Antibody edits against an EKC/KEOPS complex subunit TPRKB-like protein from Ditrysia

Target sequence, possibly one domain of the protein: MVSTTQPKYQIIELDPDTNTKLKLYLFKNVQNVEMIRDNIIHGVWKCTGIKPGLIIDPFQVAVAANKAVLDEKRDAMVTRSVYTEILYNLSATKNISQSLLKFGIHKDMHILFCFLVTEDQDTSSEIIPKIEGEMCSMKDLSKFTSFEETKHVYKLNHLKGNERLLDLIVSKMATKAFVTH

Starting antibody Fv, with heavy chain (HC) and light chain (LC) each numbered sequentially: VH: QVQLQESGPGLVKPSETLSLTCTVSGGSMSNYRLSWIRQPPGKGLEWIGYILLLEFPYYNPSLKSRVTISVDTAKNQFSLNLNSVTAADTAVYYCARIPDVLLVSRDDPDNMTVWGQGTPVTVSS VL: DIVMTQSPLSLPVTPGEPASMSCRSSQSLVRSDGKTMLDWYLQKPGQSPQLLIYLASNRASGVSDRFSGSGSGTNFTLKISRVEAEDVGVYYCMQSPGPTITFGPGTKVDIK

Backbone model:
Amino acid sequence: MVSTTQPKYQIIELDPDTNTKLKLYLFKNVQNVEMIRDNIIHGVWKCTGIKPGLIIDPFQVAVAANKAVLDEKRDAMVTRSVYTEILYNLSATKNISQSLLKFGIHKDMHILFCFLVTEDQDTSSEIIPKIEGEMCSMKDLSKFTSFEETKHVYKLNHLKGNERLLDLIVSKMATKAFVTH
Amino acid sequence: QVQLQESGPGLVKPSETLSLTCTVSGGSMSNYRLSWIRQPPGKGLEWIGYILLLEFPYYNPSLKSRVTISVDTAKNQFSLNLNSVTAADTAVYYCARIPDVLLVSRDDPDNMTVWGQGTPVTVSS
Amino acid sequence: DIVMTQSPLSLPVTPGEPASMSCRSSQSLVRSDGKTMLDWYLQKPGQSPQLLIYLASNRASGVSDRFSGSGSGTNFTLKISRVEAEDVGVYYCMQSPGPTITFGPGTKVDIK
Repeated sequence: MVSTTQPKYQIIELDPDTNTKLKLYLFKNVQNVEMIRDNIIHGVWKCTGIKPGLIIDPFQVAVAANKAVLDEKRDAMVTRSVYTEILYNLSATKNISQSLLKFGIHKDMHILFCFLVTEDQDTSSEIIPKIEGEMCSMKDLSKFTSFEETKHVYKLNHLKGNERLLDLIVSKMATKAFVTH
Repeated sequence: QVQLQESGPGLVKPSETLSLTCTVSGGSMSNYRLSWIRQPPGKGLEWIGYILLLEFPYYNPSLKSRVTISVDTAKNQFSLNLNSVTAADTAVYYCARIPDVLLVSRDDPDNMTVWGQGTPVTVSS
Repeated sequence: DIVMTQSPLSLPVTPGEPASMSCRSSQSLVRSDGKTMLDWYLQKPGQSPQLLIYLASNRASGVSDRFSGSGSGTNFTLKISRVEAEDVGVYYCMQSPGPTITFGPGTKVDIK
């Protein structure tokens, strides 16, 4: 008897030239958030911790991560770590600290983890077992999204529905180079 | 060029709270470890704590129960509160802006570590 | 907690001659990105500390090329190729790979 199960994490292929995959894990009711945050902020853990409430679709993270990996390769990053750069790229502003505070975890009970996986490196196997929380299927991401807060953060409060929201968010992220601050 | 200046009372009574403020001029606080360090008379440097990204404090474990570091972004200042002081807290207190290696390049001269001049604090009746 | 030690604690020097001092940490100061989180400071008499060397081996802006830092992991050395009278003071190493900062006890450099 063979049983198949779908993994709770999601893998997204980035630009083929990067040889990098984005690996996403969603956790709820995390009890050790401050230890996790401190390890990420000080670069002990090679991953990104994202507030899931501000993410409406994995594509939003894939866009940010792909740009970060390409910019690392081109020595064109704004921040000094590809994992910090992902948070910066999620933001519609050019303020580094504001971007990190808005999208990065603080005392959040729910965490979207982002790993950059290559042939030689996948740190998720080492880090994920240390998370004291409940792993969720990535299919459940929208249950954690705050559409109102997300619209506010991207200055899209005027939208009546959510059907164009992802495209507009990605547009705001892509055009940030023209923002004065 | 970035300059830091400590301010606050030079004399504090035992059991009271020591409160100091560091004013940052000519530069940003946002991407730095905004730090407090002290030096008792004739002794070495002791790290007290820092605040990172204006939000995340980290304290010396030996002082953690008595220390608070806070930020006033409108005034471009950060502050130290040390509760329940004793004569052992007599020292010169320095503030410093230390670059965070993940946020800014340490090779850029504009990001180099800057110390204040130091302010002597005596804890005495 | 990372314990920092320095040797010697007192270093008498002769102007014009080389000088060397060491710093040791109880744990590796190398981060996962390969950066070695060890800085050297000089505190001249009556002054606040000033940065000499960052990330183990890089001279800070405006620091004489007479100063050089080396080492990795847990053992670090600061060298002065030709001592000058203005080099007198206390030299501190500082570690910062994690959330806490620790200074070494200092090496006091004085003219013989």

All structures and effects described here are computed predictions, and none has been verified by experiment.

Design 1. The starting antibody serves as the current lead. Its HC E55, in CDR-H2, rests against target L101. What does HC E55M do to the interface? Prediction: The modelled interaction gets weaker, and the edit is dropped. The model cannot place this antibody on the target reliably, so there are no new contacts to interpret. Methionine might seem a natural partner for leucine, but the glutamate's charge may matter at this site in a way its contact does not reveal.

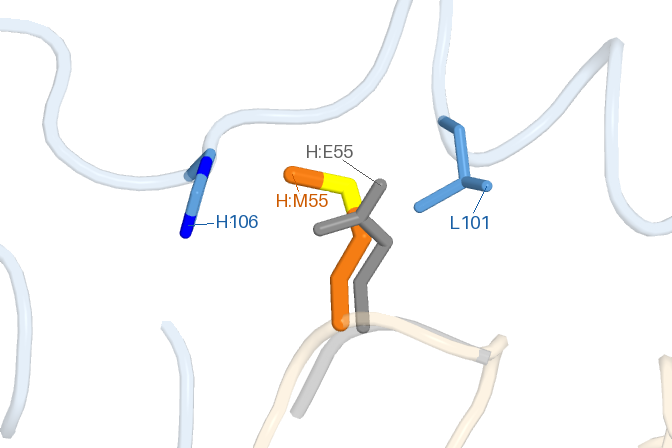
HC E55M is shown with target L101 and H106, with the old side chain in gray, the new one in orange and target residues in blue. The close-ups each come from a single predicted structure, whose polar contacts are dashed; the text follows the consensus of the predictions, so the two can differ.

Design 2. HC Y50 hydrogen-bonds to target H42, HC E55 lies against target L101, and HC S105 in CDR-H3 grazes target R80. How does HC Y50Q + E55W + S105I fare? Prediction: The combination is expected to hurt badly and is discarded. No dependable binding arrangement emerges. Glutamine may fail to reproduce the tyrosine's hydrogen bond, or tryptophan may crowd its neighbours, but the three edits cannot be judged separately.

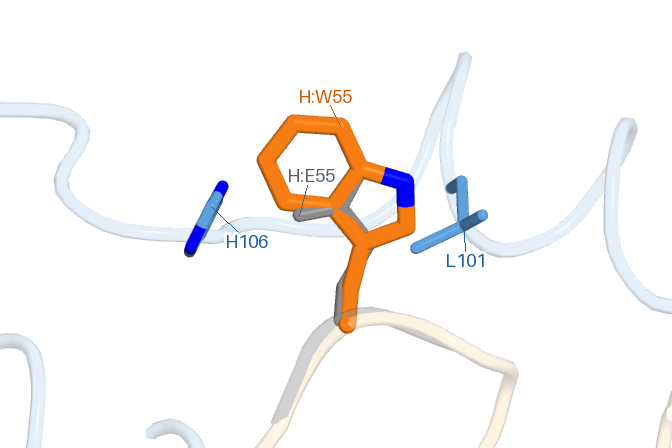
HC E55W is shown near target L101 and H106, with the variant overlaid on the earlier design's pose.

Design 3. HC S30, in CDR-H1, makes only glancing contact with S97 on a target helix. What follows from HC S30R? Prediction: The predicted effect is strongly negative, so serine stays. The position of the antibody on the target becomes uncertain. The old contact is too light to explain this, though a long, charged arginine may simply not fit where CDR-H1 approaches the helix.

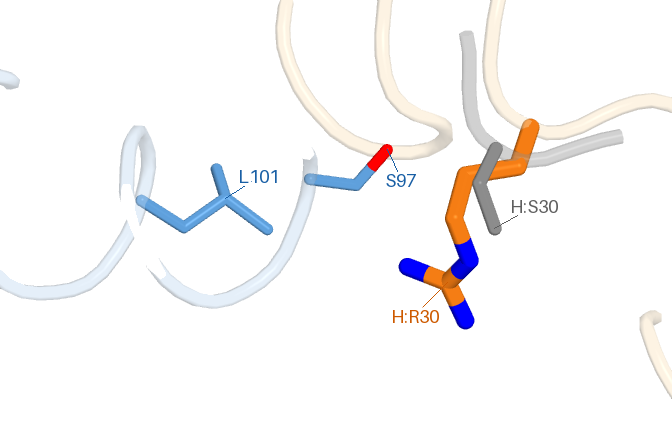
HC S30R is shown with target S97 and L101.

Design 4. HC Y58 hydrogen-bonds to target D38 and lies against both D38 and H42. LC P99, in CDR-L3, also leans on target H42, while HC S105 brushes target R80. What is the effect of HC Y58T + HC S105T + LC P99L? Prediction: The modelled interaction gets much weaker, and none of the edits is kept. The complex has no trustworthy geometry. Threonine is probably too short to stand in for tyrosine, and two partners of target H42 change at once, but no single edit can be assigned the blame.

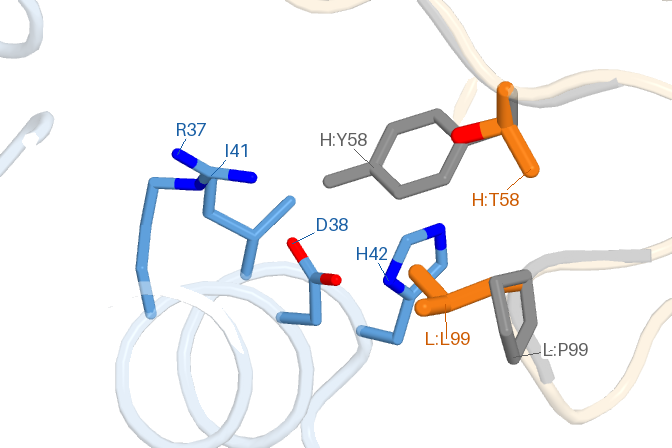
HC Y58T + LC P99L is shown with target R37, D38, I41 and H42, with the variant superimposed on the earlier design's pose.

Design 5. HC V104, in CDR-H3, only just reaches R80 in a target loop. What happens with HC V104L? Prediction: The edit is expected to help, and this design becomes the current lead. Leucine settles against target R80. The backbone of HC S105 now hydrogen-bonds to that arginine, and HC R106 forms a main-chain hydrogen bond with target V78. Two backbone hydrogen bonds are given up, from HC L102 to target R80 and from LC S32 to target K46. The longer side chain probably covers the nonpolar stem of the arginine better and shifts how CDR-H3 lies along the loop.

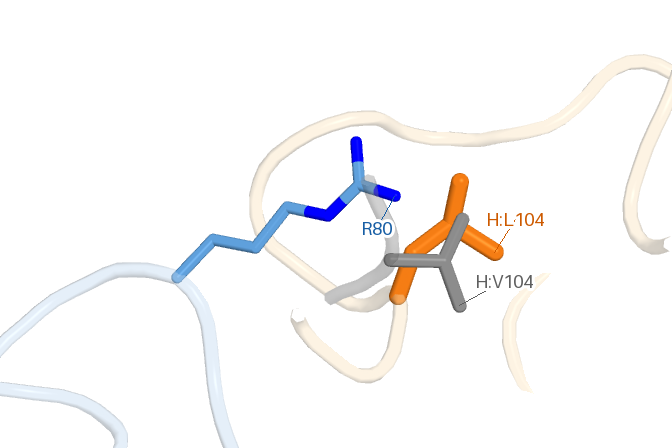
HC V104L is shown with target R80.

Design 6. LC S32, in CDR-L1, hydrogen-bonds to the backbone of target G43. How does the complex respond to LC S32P? Prediction: The edit is predicted to be harmless but brings no gain, so the current lead stands. Proline has no hydroxyl to make that bond and merely skims target G43, V44 and K46. The hydrogen bond appears dispensable, or these light contacts make up for it.

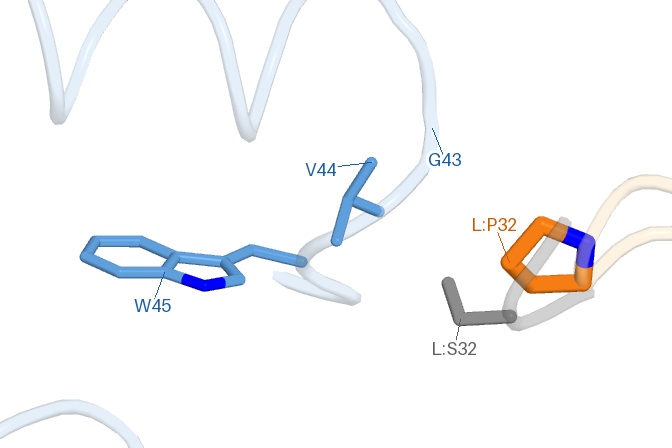
LC S32P is shown with target G43, V44 and W45.

Design 7. HC R33, in CDR-H1, is in marginal contact with target H42. What does HC R33S change? Prediction: The edit is predicted to be very harmful, and arginine is retained. Serine makes no lasting contact with the target. More tellingly, the contacts gained in design 5 disappear: HC L104 and S105 lose their hold on target R80, and HC R106 loses its hydrogen bond to target V78. This suggests that HC R33 supports the shape or placement of CDR-H3, a role its own target contact would not show.

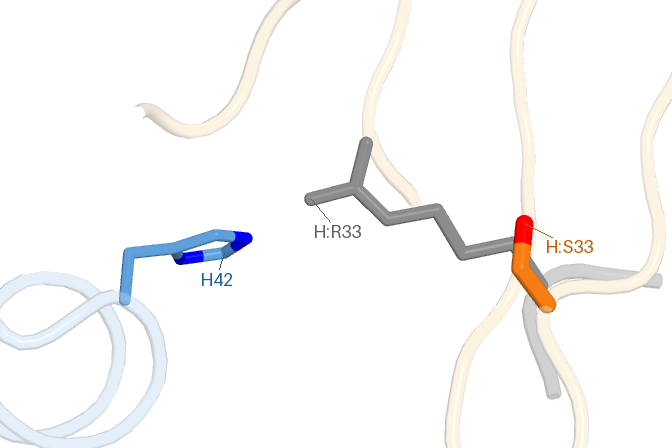
HC R33S is shown with target H42.

Design 8. In the current lead, HC N31 in CDR-H1 sits against target S97. What comes of HC N31S? Prediction: The modelled interaction gets stronger, and the edit is carried forward into a new lead. Serine forms a hydrogen bond with target S97, where asparagine only packed. The shorter side chain seems to put its polar group at a more suitable distance from the helix.

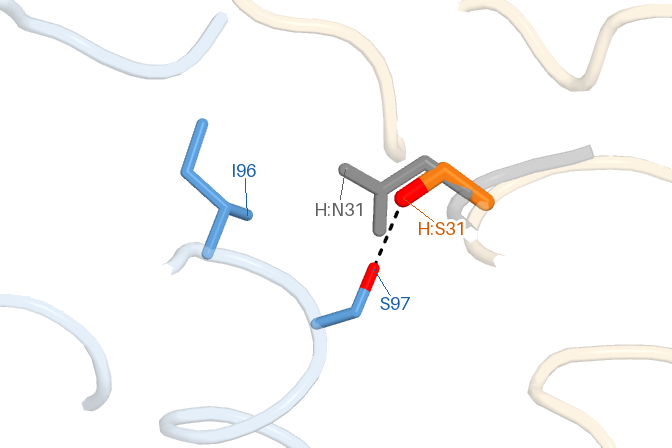
HC N31S is shown with target I96 and S97.

Design 9. HC F56, in CDR-H2, nestles among target R37, I41, L101 and H106. What is the result of HC F56L? Prediction: The edit is expected to hurt severely and is not adopted. Leucine still meets target R37 and H106 but no longer reaches I41 or L101, and HC L53 comes away from target L100. Both side chains are hydrophobic, so the likely difference is size and shape: the broad ring spans two helical segments that leucine cannot bridge.

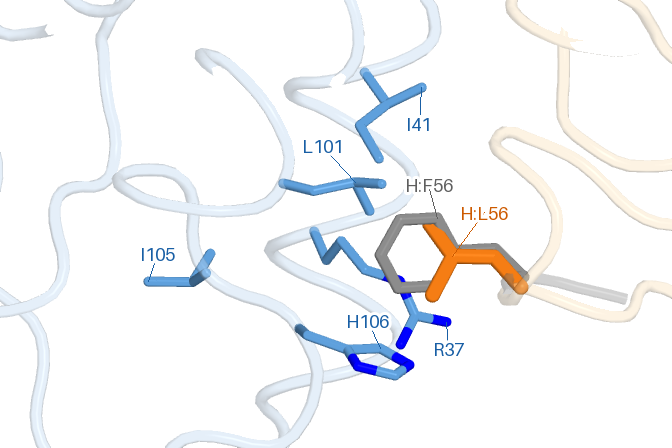
HC F56L is shown with target R37, I41, L101, I105 and H106.

Design 10. HC D100, in CDR-H3, has no consistent contact with the target. What does HC D100Q do? Prediction: The predicted effect is neutral, and the current lead is unchanged. Glutamine lightly touches target I41 and H42. HC L52 and L53 also gain packing against target I41, as does HC L103 against target L100. The negative charge seems unnecessary here, and the added contacts do not translate into a better design.

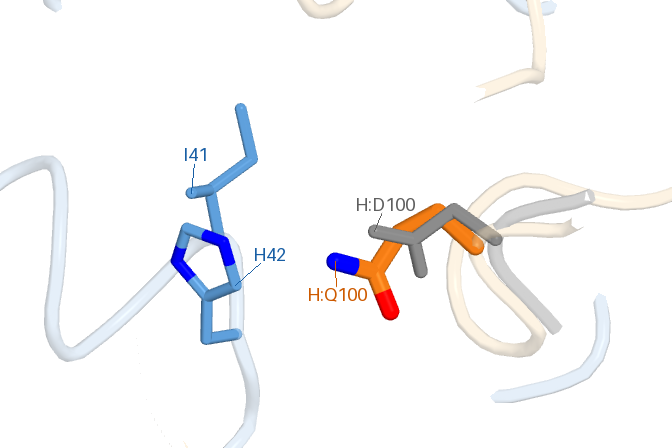
HC D100Q is shown with target I41 and H42.

Design 11. LC R31, in CDR-L1, hydrogen-bonds to the backbone of target H42 in the starting antibody but only brushes that residue in the current lead. How does LC R31N fare? Prediction: The modelled interaction stays about the same, and the edit is set aside. The shorter asparagine has no regular partner on the target. The arginine's remaining contact evidently contributes little.

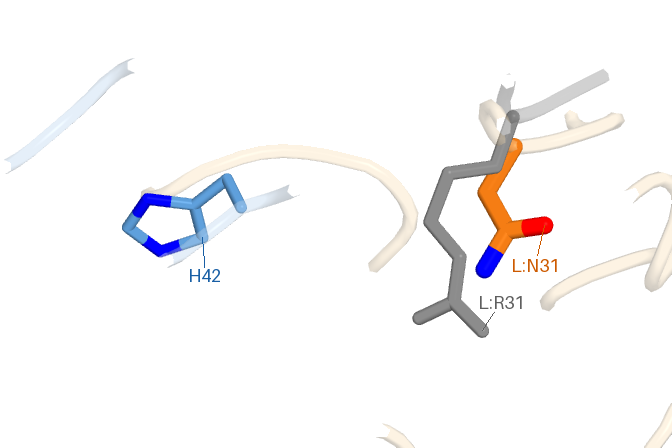
LC R31N is shown with target H42.

Design 12. LC P97, in CDR-L3, grazes target H42. What follows from LC P97F? Prediction: The edit is expected neither to help nor to hurt, so the current lead keeps its proline. Phenylalanine lies against target V44, and LC R31 now packs against target G43. A ring suits the nonpolar valine and there appears to be room for it, but the contact alone offers no clear advantage.

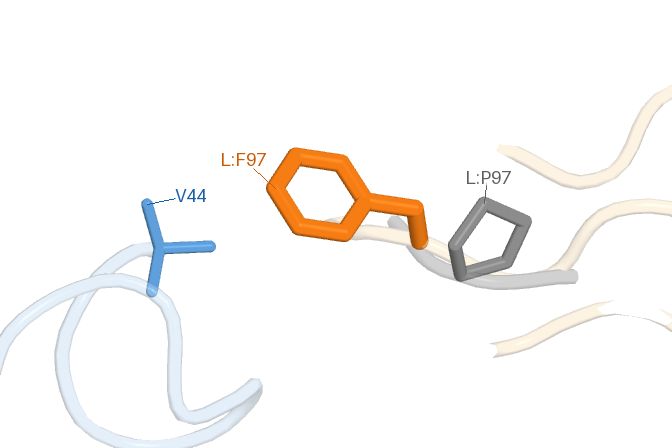
LC P97F is shown with target V44.

Design 13. HC F56 contacts target R37, I41, L101 and H106, while HC D100 and N111, both in CDR-H3, have no stable target partners. What happens with HC F56L + D100Q + N111I? Prediction: The predicted effect is strongly negative, and the set is rejected. The model finds no convincing way to dock the antibody. HC F56L is the likeliest cause, since alone it is very harmful in the model, whereas HC D100Q alone is neutral. The contribution of HC N111I is unknown.

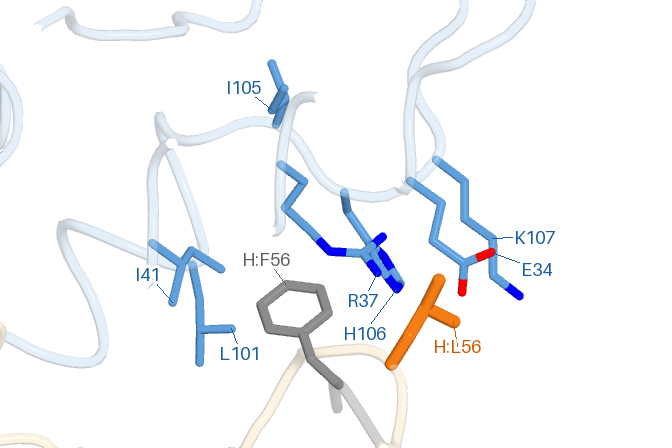
HC F56L is shown with target E34, R37, I41, L101, I105, H106 and K107, with the variant laid over the earlier design's pose.

Design 14. HC D100 makes no regular target contact, its neighbour HC V101 rests on target R80, and LC P97 skims target H42. What is the effect of HC D100Q + HC V101Y + LC P97F? Prediction: The combination is predicted to be helpful, and all three edits enter the current lead. Tyrosine packs against target R80, glutamine brushes target I41 and H42, and phenylalanine meets target V44, although HC L53 loses contact with target L100. An aromatic ring can pair well with arginine's flat, charged end, which makes HC V101Y a plausible contributor. It is not tested alone, however, and the two individually neutral edits may matter in combination.

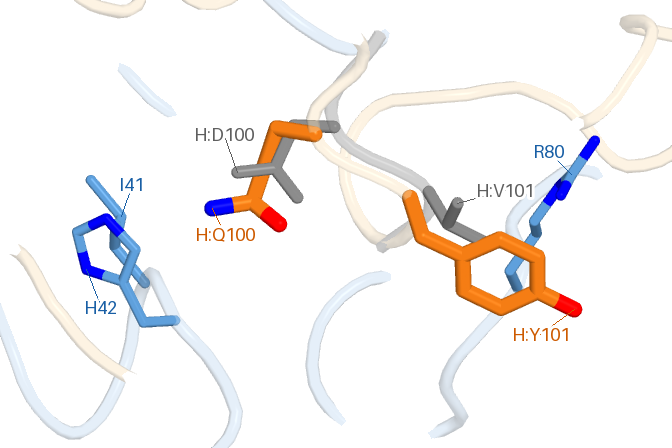
HC V101Y + D100Q is shown with target I41, H42 and R80.

Design 15. HC D110, in CDR-H3, forms a salt bridge with target R80. What does HC D110A change? Prediction: The edit is predicted to be harmless, with no benefit, and aspartate stays. Alanine cannot make the salt bridge and hardly reaches the arginine. Water may screen this charge pair, or the other CDR-H3 contacts may hold target R80 well enough without it.

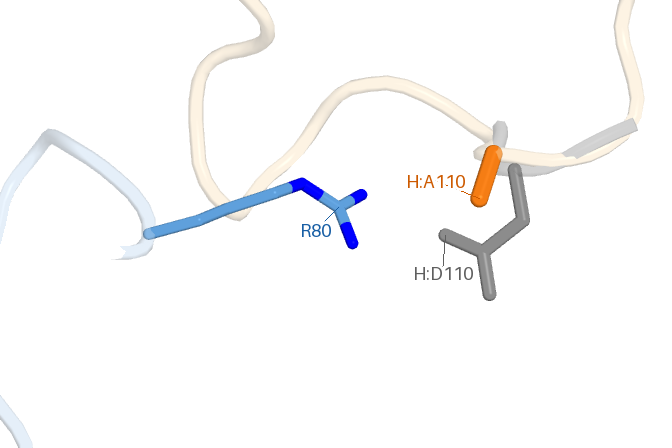
HC D110A is shown with target R80.

Design 16. HC P57 lies in CDR-H2 between HC F56 and Y58 and has no persistent contact with the target. What comes of HC P57K? Prediction: The modelled interaction gets stronger, and this design takes over as the current lead. Lysine does not engage the target either, and a hydrogen bond from the HC S30 backbone to target S97 is lost. The contacts do not explain the gain. Replacing proline may let the loop present its aromatic residues better, but that is conjecture.

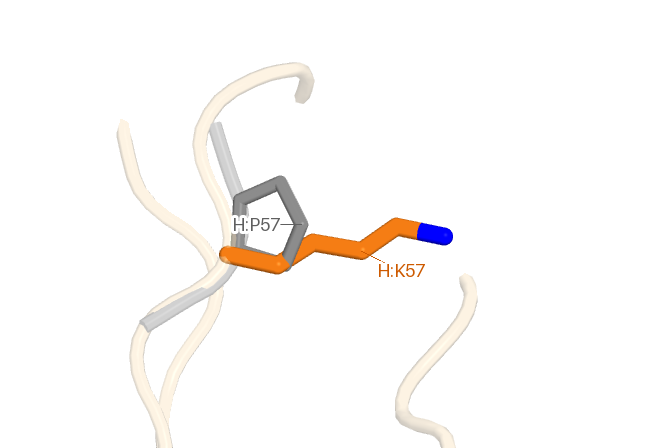
HC P57K is shown, with no target residue near enough to be drawn.

Design 16 is the best overall. It carries HC N31S + P57K + D100Q + V101Y + V104L and LC P97F. Its predicted interaction is much stronger than that of the starting antibody, and the model is confident in its interface.

Final sequence: VH: QVQLQESGPGLVKPSETLSLTCTVSGGSMSSYRLSWIRQPPGKGLEWIGYILLLEFKYYNPSLKSRVTISVDTAKNQFSLNLNSVTAADTAVYYCARIPQYLLLSRDDPDNMTVWGQGTPVTVSS VL: DIVMTQSPLSLPVTPGEPASMSCRSSQSLVRSDGKTMLDWYLQKPGQSPQLLIYLASNRASGVSDRFSGSGSGTNFTLKISRVEAEDVGVYYCMQSFGPTITFGPGTKVDIK

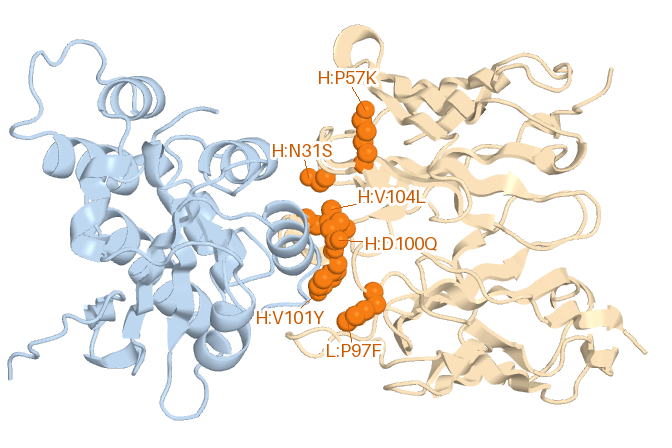
The whole final complex is shown with the target in pale blue, the antibody in pale orange and the side chains that differ from the start as orange spheres.

On the target's helical surface, the predictions favor aromatic side chains supported by a few hydrogen bonds. HC F56 has the clearest case, spanning target R37, I41, L101 and H106 as leucine cannot. HC Y50 hydrogen-bonds to target H42, HC Y58 hydrogen-bonds to target D38, and LC P99 leans on target H42. These three are worth preserving, though they are changed only alongside other edits. Beside target S97, the predictions favor small polar residues, with serine at HC 30 and 31. Glutamate is the preferred residue of those tried at HC 55, next to target L101.

On the target loop from D75 to R80, the predictions favor a CDR-H3 that surrounds R80, with leucine at HC 104 and probably tyrosine at HC 101. Backbone hydrogen bonds accompany this packing, and HC R106 runs along the loop and forms a salt bridge with target D75. Away from direct contact, arginine at HC 33 and lysine at HC 57 are favored, probably for indirect reasons. There is more freedom at LC 31, 32 and 97 and at HC 100 and 110, where single edits make little predicted difference. The changes to avoid are leucine in place of the ring at HC 56, serine in place of HC R33, a large charged side chain at HC 30, and a hydrophobic replacement for HC E55.